# Antibody swaps at a helical site on SsgA

A histidine, able both to hydrogen-bond and to pack with its ring, sits at the centre of this site on SsgA, a Streptomyces sporulation and cell division protein. The binder is an antibody Fv, numbered sequentially along each chain. All structures and binding effects here are computed and would need experimental confirmation.

Target: MYIALEQPTGAHLLTDHNELAVPVTLRHTSDDPSAVHLVFPAWISLDEEEVTWTVARSLLAEGLAGSATLDAIRIHPHGPTHTVVELHTPQGIAAVRFTTADLHRFLVRSYEVTERSGEPMEPALDLGVA

Starting binder: VH: QVQLQQSRAELARPGASVKMSCKASGYNFTTYDIQWVKQRPGQALEWIGYITPRTGKTKNNQKFKDKATLTADKSSSTAYMQLSSLTSDDSAVYYCARAILIFDYWGQGTTLTVSS VL: DIVLTQSPAILSVTPGDSVSLSCRASQSISNVLHWYQQRSHESPRLLITYADELASGIPSRFSGNGSGTDFTLNINSVETEDFGMYFCQQDLNYPYTFGGGTKLEIK

Predicted starting complex, target first:
């Protein structure tokens, strides 16, 4: 059964000297249970297109608990109530700060989607053994 | 029907170790973490730690780092907690609970009595 | 560690009374505060998540509110099955911690 979850979330894009408030949509679909999508509004990009970053759901869960890194993405707590997602590109690091409670609730909802859909959970290990 | 069935009450001597179990049924065991909680009479619940059966990864409260060892067996849908170097302070009811962040289903508890 | 302080420790009421139970956090936990009920000789049962959302199957006489450091569980028109212990819990920060509990007992 296909289920889509979207959560509009206020976040802050952190730069060297400034913070930019950005509405980020957190997206999860039951047919891709291993992924969470961070959808940035078109007005933030030069080509005026929505920008989507795909994050492993398990990486987001680990990053709330402490620092976690996979590939070009690092997630870590930032004070007692905030979490930073770092998106590492050849041009530099884009750091996005979320309220941890928003991410916490989104994760809980995403796992409920997986259970309701009957889809299997994401693979246990990154070794490709299943 | 989600169920967490815990092993029977244990009686142990100081200095011994015990291993108690939490058998899950009614859901996909690898979807949720298994949390462990200690309850002594008249005291607050204490979070011991959790195991992610999918990966075998554990996270322990630092207070229980050297006391509790968490494991899981995916083939039997069973999580285990081993308590070592037992003292009378370890006498308590121990619960397992299913969670992704929220502890939504709890086992019935295993009572451990450590007698001198 | 985040300390959750519950008050009162004991609350004696007659069925039909309405009550409020308090939980205070030693630092902000946003709304990541959950409530559990534990009847005598039973395991805990999830009542409320995120300060104010009723868990599945929980009667509407239960409600919660709060954010930051101060949280309240309300029980409107207490019924005989409601007597027991009530715990708040946070899982925003490690280690996860529980409050000391409020015992709701018959007057």

Both antibody chains meet this histidine, target His104. Each trial alters the template, the best design so far.

## Trial 1: heavy-chain Ile102Asp

Heavy-chain Ile102, in CDR-H3, rests against target Val108. Ile102Asp is predicted to be a strongly affinity-reducing change. No reliable pose emerges, probably because burying a carboxylate against valine is costly. The template stays.

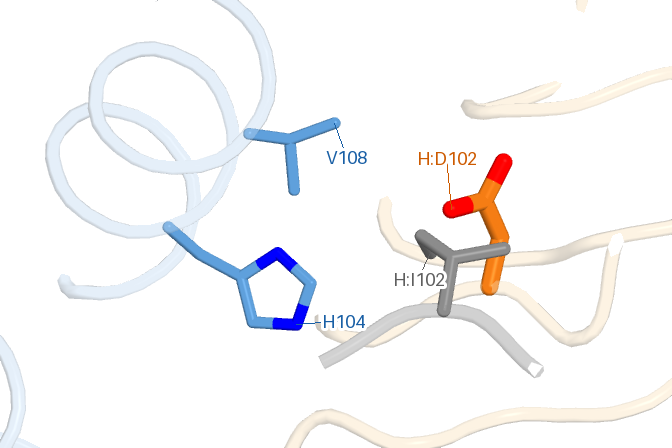
Heavy-chain Ile102Asp, with the old side chain gray, the new one orange, and target His104 and Val108 blue. Each close-up shows one of several predicted models, with close polar atoms joined by dashes; the description keeps to bonds found in a majority of the models.

## Trial 2: heavy-chain Arg98Tyr/Leu101Ser

In CDR-H3, Arg98 forms a salt bridge with target Glu115, while Leu101 nestles against target His104, Leu107 and Val108. The pair is predicted to strongly disfavor binding and is dropped. The pose is uncertain, and losing either the charge or the nonpolar bulk could be responsible.

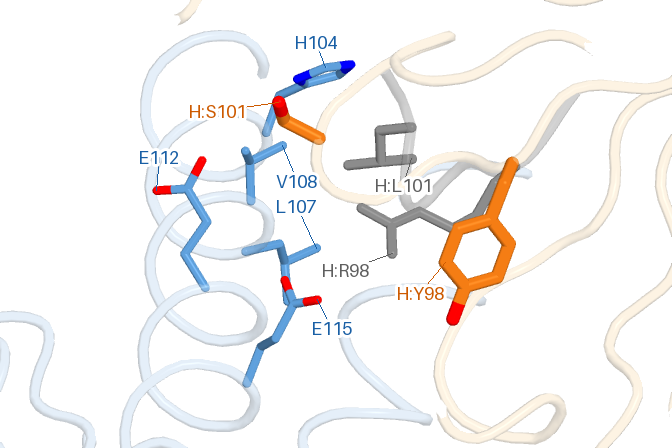
Heavy-chain Arg98Tyr/Leu101Ser laid onto the template's pose, with target His104, Leu107, Val108 and Glu115.

## Trial 3: heavy-chain Arg54Asn/light-chain Asp91Pro

Arg54 in CDR-H2 touches target Ala124, and Asp91 in CDR-L3 packs against and hydrogen-bonds to target His104. The variant is predicted to bind on par with the template, which stays. Asn54 finds no steady partner and light-chain Leu92 leaves target Thr81, but the Pro91 backbone hydrogen-bonds to the histidine, perhaps compensating.

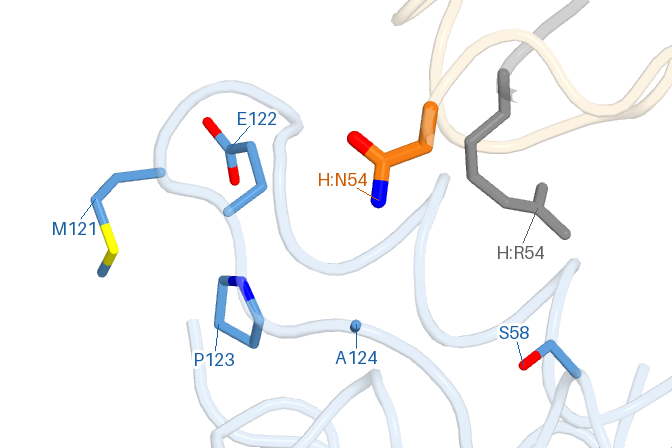
Heavy-chain Arg54Asn with target Met121, Glu122, Pro123 and Ala124.

## Trial 4: light-chain Ser30Met/Leu92Asn

Ser30 in CDR-L1 grazes target Thr81 and Ala101, while Leu92 in CDR-L3 lies against target Thr81 and Thr100. Under these swaps, predicted affinity moves sharply downward, so neither is kept. With no dependable pose, crowding by methionine and loss of leucine packing are both plausible causes.

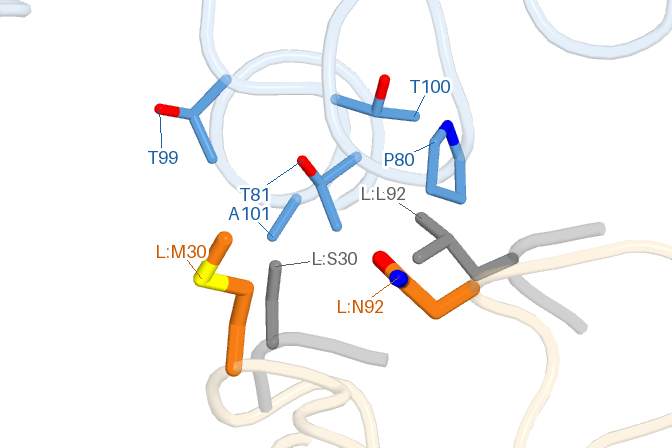
Light-chain Ser30Met/Leu92Asn with target Thr81, Thr100 and Ala101.

## Trial 5: light-chain Asn93Trp

Asn93 in CDR-L3 just reaches target Pro80. Asn93Trp is expected to leave the binder far less able to bind, and is discarded. The complex cannot be placed confidently; the indole may be too large for this spot.

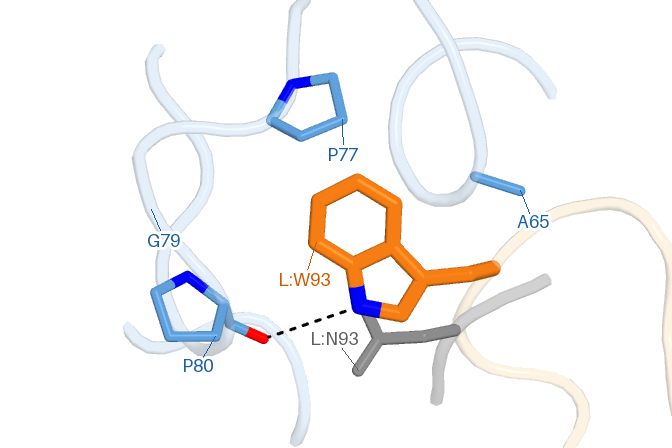
Light-chain Asn93Trp with target Ala65, Pro77 and Pro80.

## Trial 6: light-chain Asn31Asp

The binder is altered at CDR-L1 Asn31, which brushes target Ala101. Its predicted grip is thereby greatly tightened. Asp31 forms a salt bridge with target Arg105, so the gain likely comes from adding a complementary charge with almost no change in shape. This variant becomes the template.

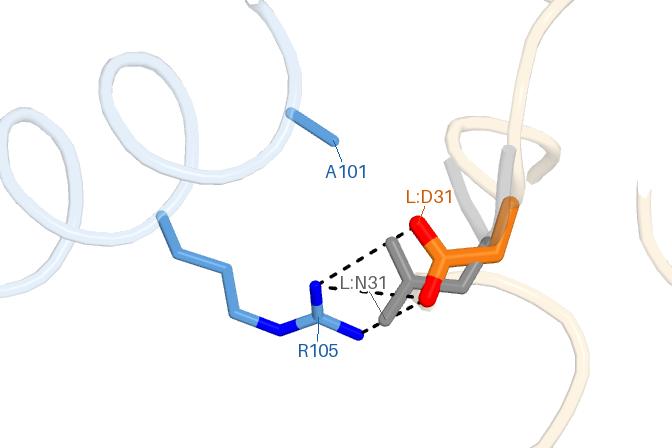
Light-chain Asn31Asp with target Ala101 and Arg105.

## Trial 7: light-chain Ser28Leu

Ser28 in CDR-L1 skims target Pro80 and Thr81. Ser28Leu is computed to be an affinity-reducing change and is dropped. Leucine does pack against the proline, so the contacts do not explain the loss.

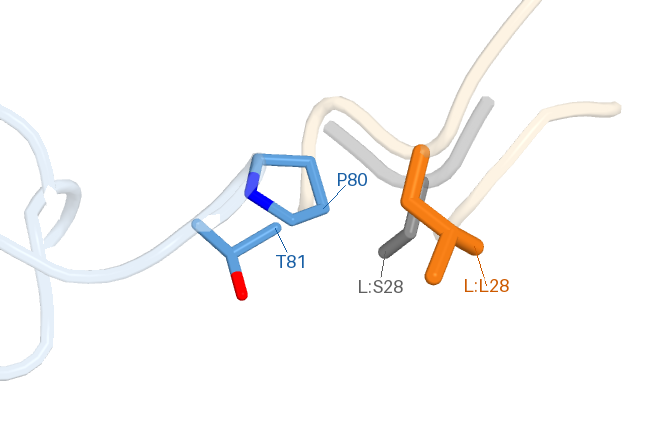
Light-chain Ser28Leu with target Pro80 and Thr81.

## Trial 8: light-chain Tyr50Asn/Tyr94Asp

Tyr50 in CDR-L2 hydrogen-bonds to target His104 and lies against it and Arg105. Tyr94 in CDR-L3 covers target Ala65 and Gly66. Together the swaps are predicted to strongly disfavor binding, and the template stays. No trustworthy pose results, possibly because small polar groups cannot replace the packing of aromatic rings.

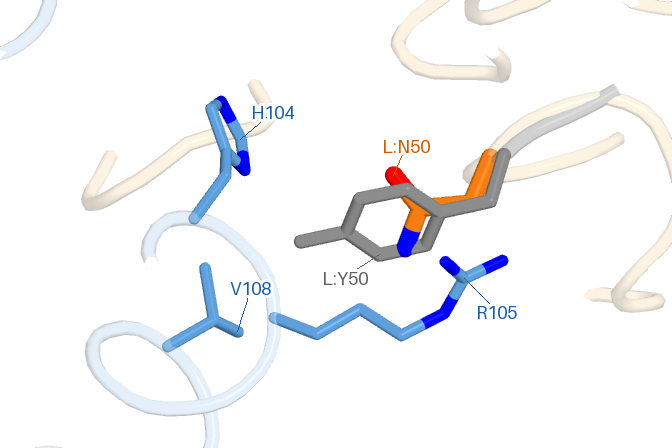
Light-chain Tyr50Asn laid onto the template's pose, with target His104, Arg105 and Val108.

## Trial 9: heavy-chain Ile100Val/light-chain Asn93Leu

Ile100 in CDR-H3 leans on target Tyr111, while Asn93 in CDR-L3 lightly touches target Ala65 and Pro80. The variant is predicted to be a better binder and becomes the template.

Val100 keeps the tyrosine contact, and Leu93 settles against target Ala65 and Pro77. Elsewhere, heavy-chain Thr31 and Tyr32 gain packing on target Thr114 and Tyr111, respectively. The light-chain Asp91 backbone gains a hydrogen bond to target His104, while light-chain Leu92 leaves target Thr81. Leucine may fill a space too small for tryptophan, though neither swap can be credited alone.

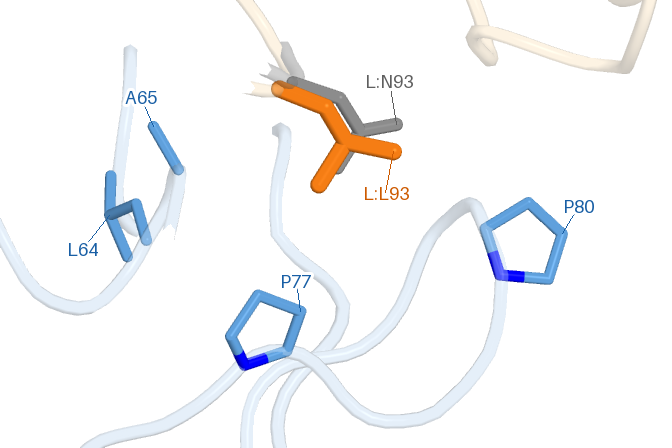
Light-chain Asn93Leu with target Ala65, Pro77 and Pro80.

## Trial 10: heavy-chain Thr31Leu

Thr31 in CDR-H1 sits against target Thr114. Under Thr31Leu, predicted affinity moves downward, and the template stays. Leucine also reaches target Tyr111 and Glu115, but heavy-chain Tyr32 loses its packing on that tyrosine, and heavy-chain Arg54 loses a hydrogen bond to the target Glu122 backbone. The larger side chain seems to gain contacts at its neighbours' expense.

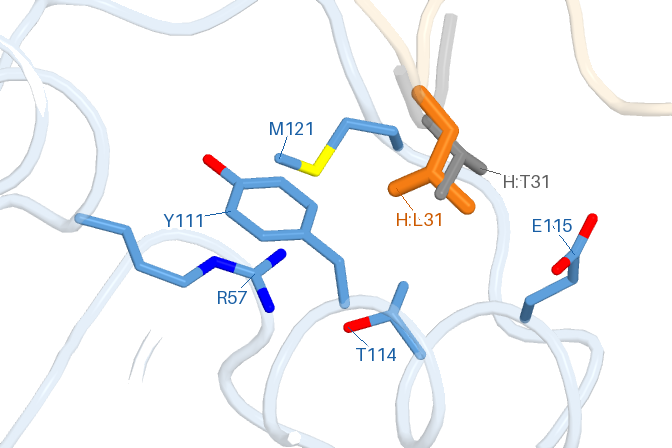
Heavy-chain Thr31Leu with target Tyr111, Thr114 and Glu115.

## Trial 11: heavy-chain Thr55Ile/light-chain Tyr50Trp

Thr55 in CDR-H2 grazes target Pro123, while light-chain Tyr50 packs against and hydrogen-bonds to target His104 and Arg105. The swaps are expected to leave the binder far less able to bind, and are dropped. The pose is unresolved. Tryptophan is bulkier and lacks the tyrosine hydroxyl, which may matter, although Thr55Ile could contribute.

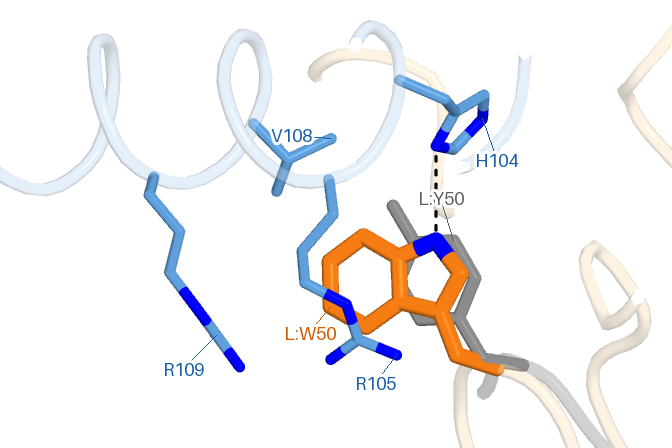
Light-chain Tyr50Trp with target His104, Arg105 and Val108.

## Trial 12: heavy-chain Arg54Val/light-chain Ile29Thr

Heavy-chain Arg54 now lies along target Met121 and Pro123, hydrogen-bonds to the Glu122 backbone and forms a salt bridge with Asp126. Ile29 in CDR-L1 scarcely meets target Thr81. With both altered, the binder's predicted grip is tightened, and the variant becomes the template.

Val54 packs across target Met121, Glu122 and Pro123, while Thr29 remains marginal. Target Glu115 changes heavy-chain partners, giving up the Arg98 salt bridge and Tyr32 hydrogen bond for hydrogen bonds to Thr31 and the Asn28 backbone. Compact valine may suit the target loop, but the light-chain swap may also play a part.

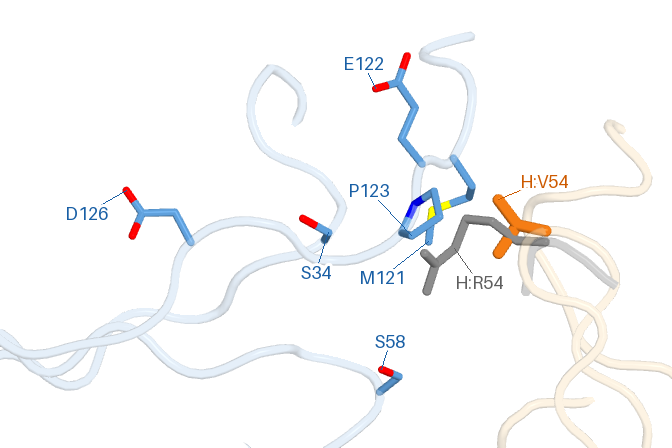
Heavy-chain Arg54Val with target Met121, Glu122, Pro123 and Asp126.

## Trial 13: heavy-chain Thr31Asp/light-chain His34Gly

Heavy-chain Thr31 touches target Thr114 and Glu115, hydrogen-bonding to the latter. His34 in CDR-L1 brushes target His104. The pair is predicted to be strongly affinity-reducing and is discarded.

The new aspartate keeps only the Thr114 contact, and Gly34 has no steady partner. Target Glu115 returns to heavy-chain Tyr32 and Arg98, and heavy-chain Val54 loses target Met121 and Glu122. Repulsion between carboxylates is a plausible cause, though glycine could also leave a cavity.

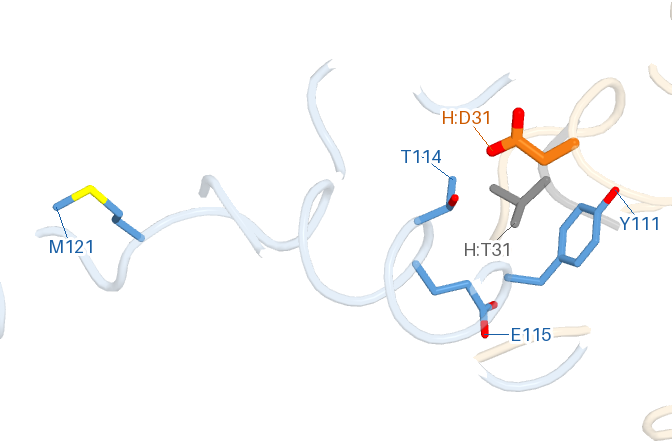
Heavy-chain Thr31Asp with target Tyr111, Thr114, Glu115 and Met121.

## Trial 14: heavy-chain Tyr32Phe/light-chain Tyr50Glu

Tyr32 in CDR-H1 rests on target Tyr111 and Glu115, while light-chain Tyr50 holds target His104 and Arg105. The swaps are predicted to strongly disfavor binding, so the template stays. No reliable pose is found. Glutamate might complement the arginine, but probably cannot replace the ring's packing; the hydroxyl lost from Tyr32 may matter too.

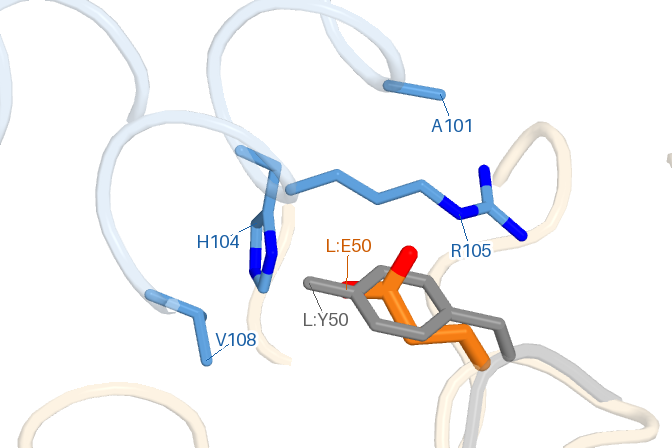
Light-chain Tyr50Glu laid onto the template's pose, with target His104 and Arg105.

## Trial 15: heavy-chain Thr31Asp/light-chain Tyr94Trp

Heavy-chain Thr31 engages target Thr114 and Glu115. Light-chain Tyr94 lies against target Ala65, their backbones hydrogen-bonded. The variant is predicted to be a much poorer binder than the template and is dropped.

Trp94 keeps those contacts and adds target Glu62 and Gly66. However, the aspartate again loses target Glu115, and heavy-chain Val54 again sheds packing. This recurrence points toward Thr31Asp, although that swap is never tested alone.

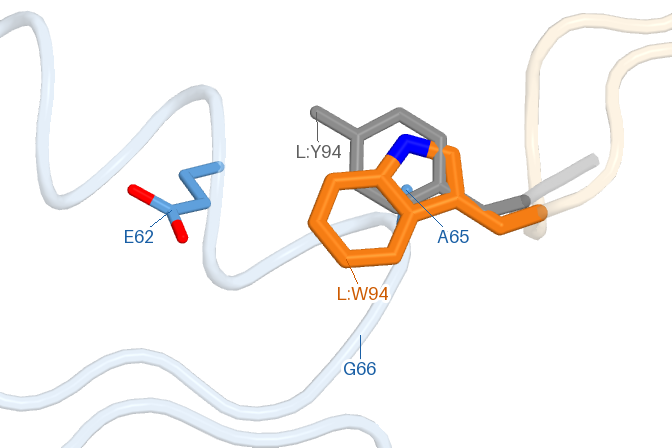
Light-chain Tyr94Trp with target Glu62, Ala65 and Gly66.

## What this target wants

The best design, from trial 12, carries heavy-chain Arg54Val/Ile100Val and light-chain Ile29Thr/Asn31Asp/Asn93Leu. It is predicted to bind far better than the starting binder.

Final binder: VH: QVQLQQSRAELARPGASVKMSCKASGYNFTTYDIQWVKQRPGQALEWIGYITPVTGKTKNNQKFKDKATLTADKSSSTAYMQLSSLTSDDSAVYYCARAVLIFDYWGQGTTLTVSS VL: DIVLTQSPAILSVTPGDSVSLSCRASQSTSDVLHWYQQRSHESPRLLITYADELASGIPSRFSGNGSGTDFTLNINSVETEDFGMYFCQQDLLYPYTFGGGTKLEIK

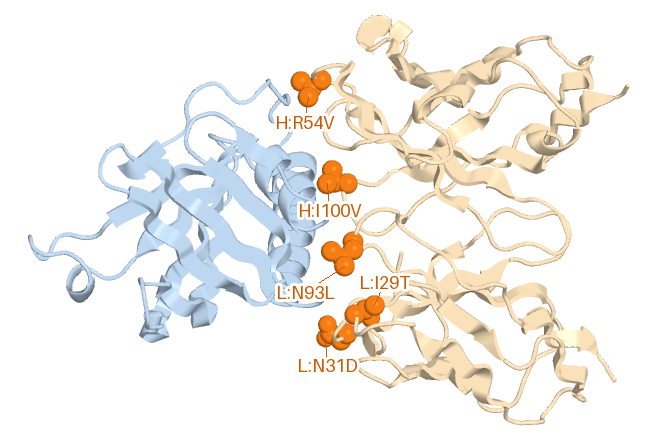
The final complex, with the target pale blue, the binder pale orange and the side chains that differ from the start as orange spheres.

At the centre, the predictions favor nonpolar side chains at heavy-chain positions 100 to 102, against target His104, Leu107, Val108 and Tyr111. They favor tyrosine at light-chain 50 and a hydrogen bond from light-chain 91 to the histidine. Target Arg105 takes acidic partners, light-chain Glu53 and Asp31, the latter being the only gain isolated to one swap.

Around the edge, the favored design has leucines at light-chain 92 and 93, valine at heavy-chain 54, threonine at heavy-chain 31, and heavy-chain Lys57 paired with target Glu62.

The predictions argue against aspartate at heavy-chain 102, tryptophan at light-chain 93, and leucine at light-chain 28 or heavy-chain 31. Less directly, paired swaps argue against replacing light-chain Tyr50 or putting an acid at heavy-chain 31. Overall, they favor complementary charge and modestly sized packing residues over added bulk.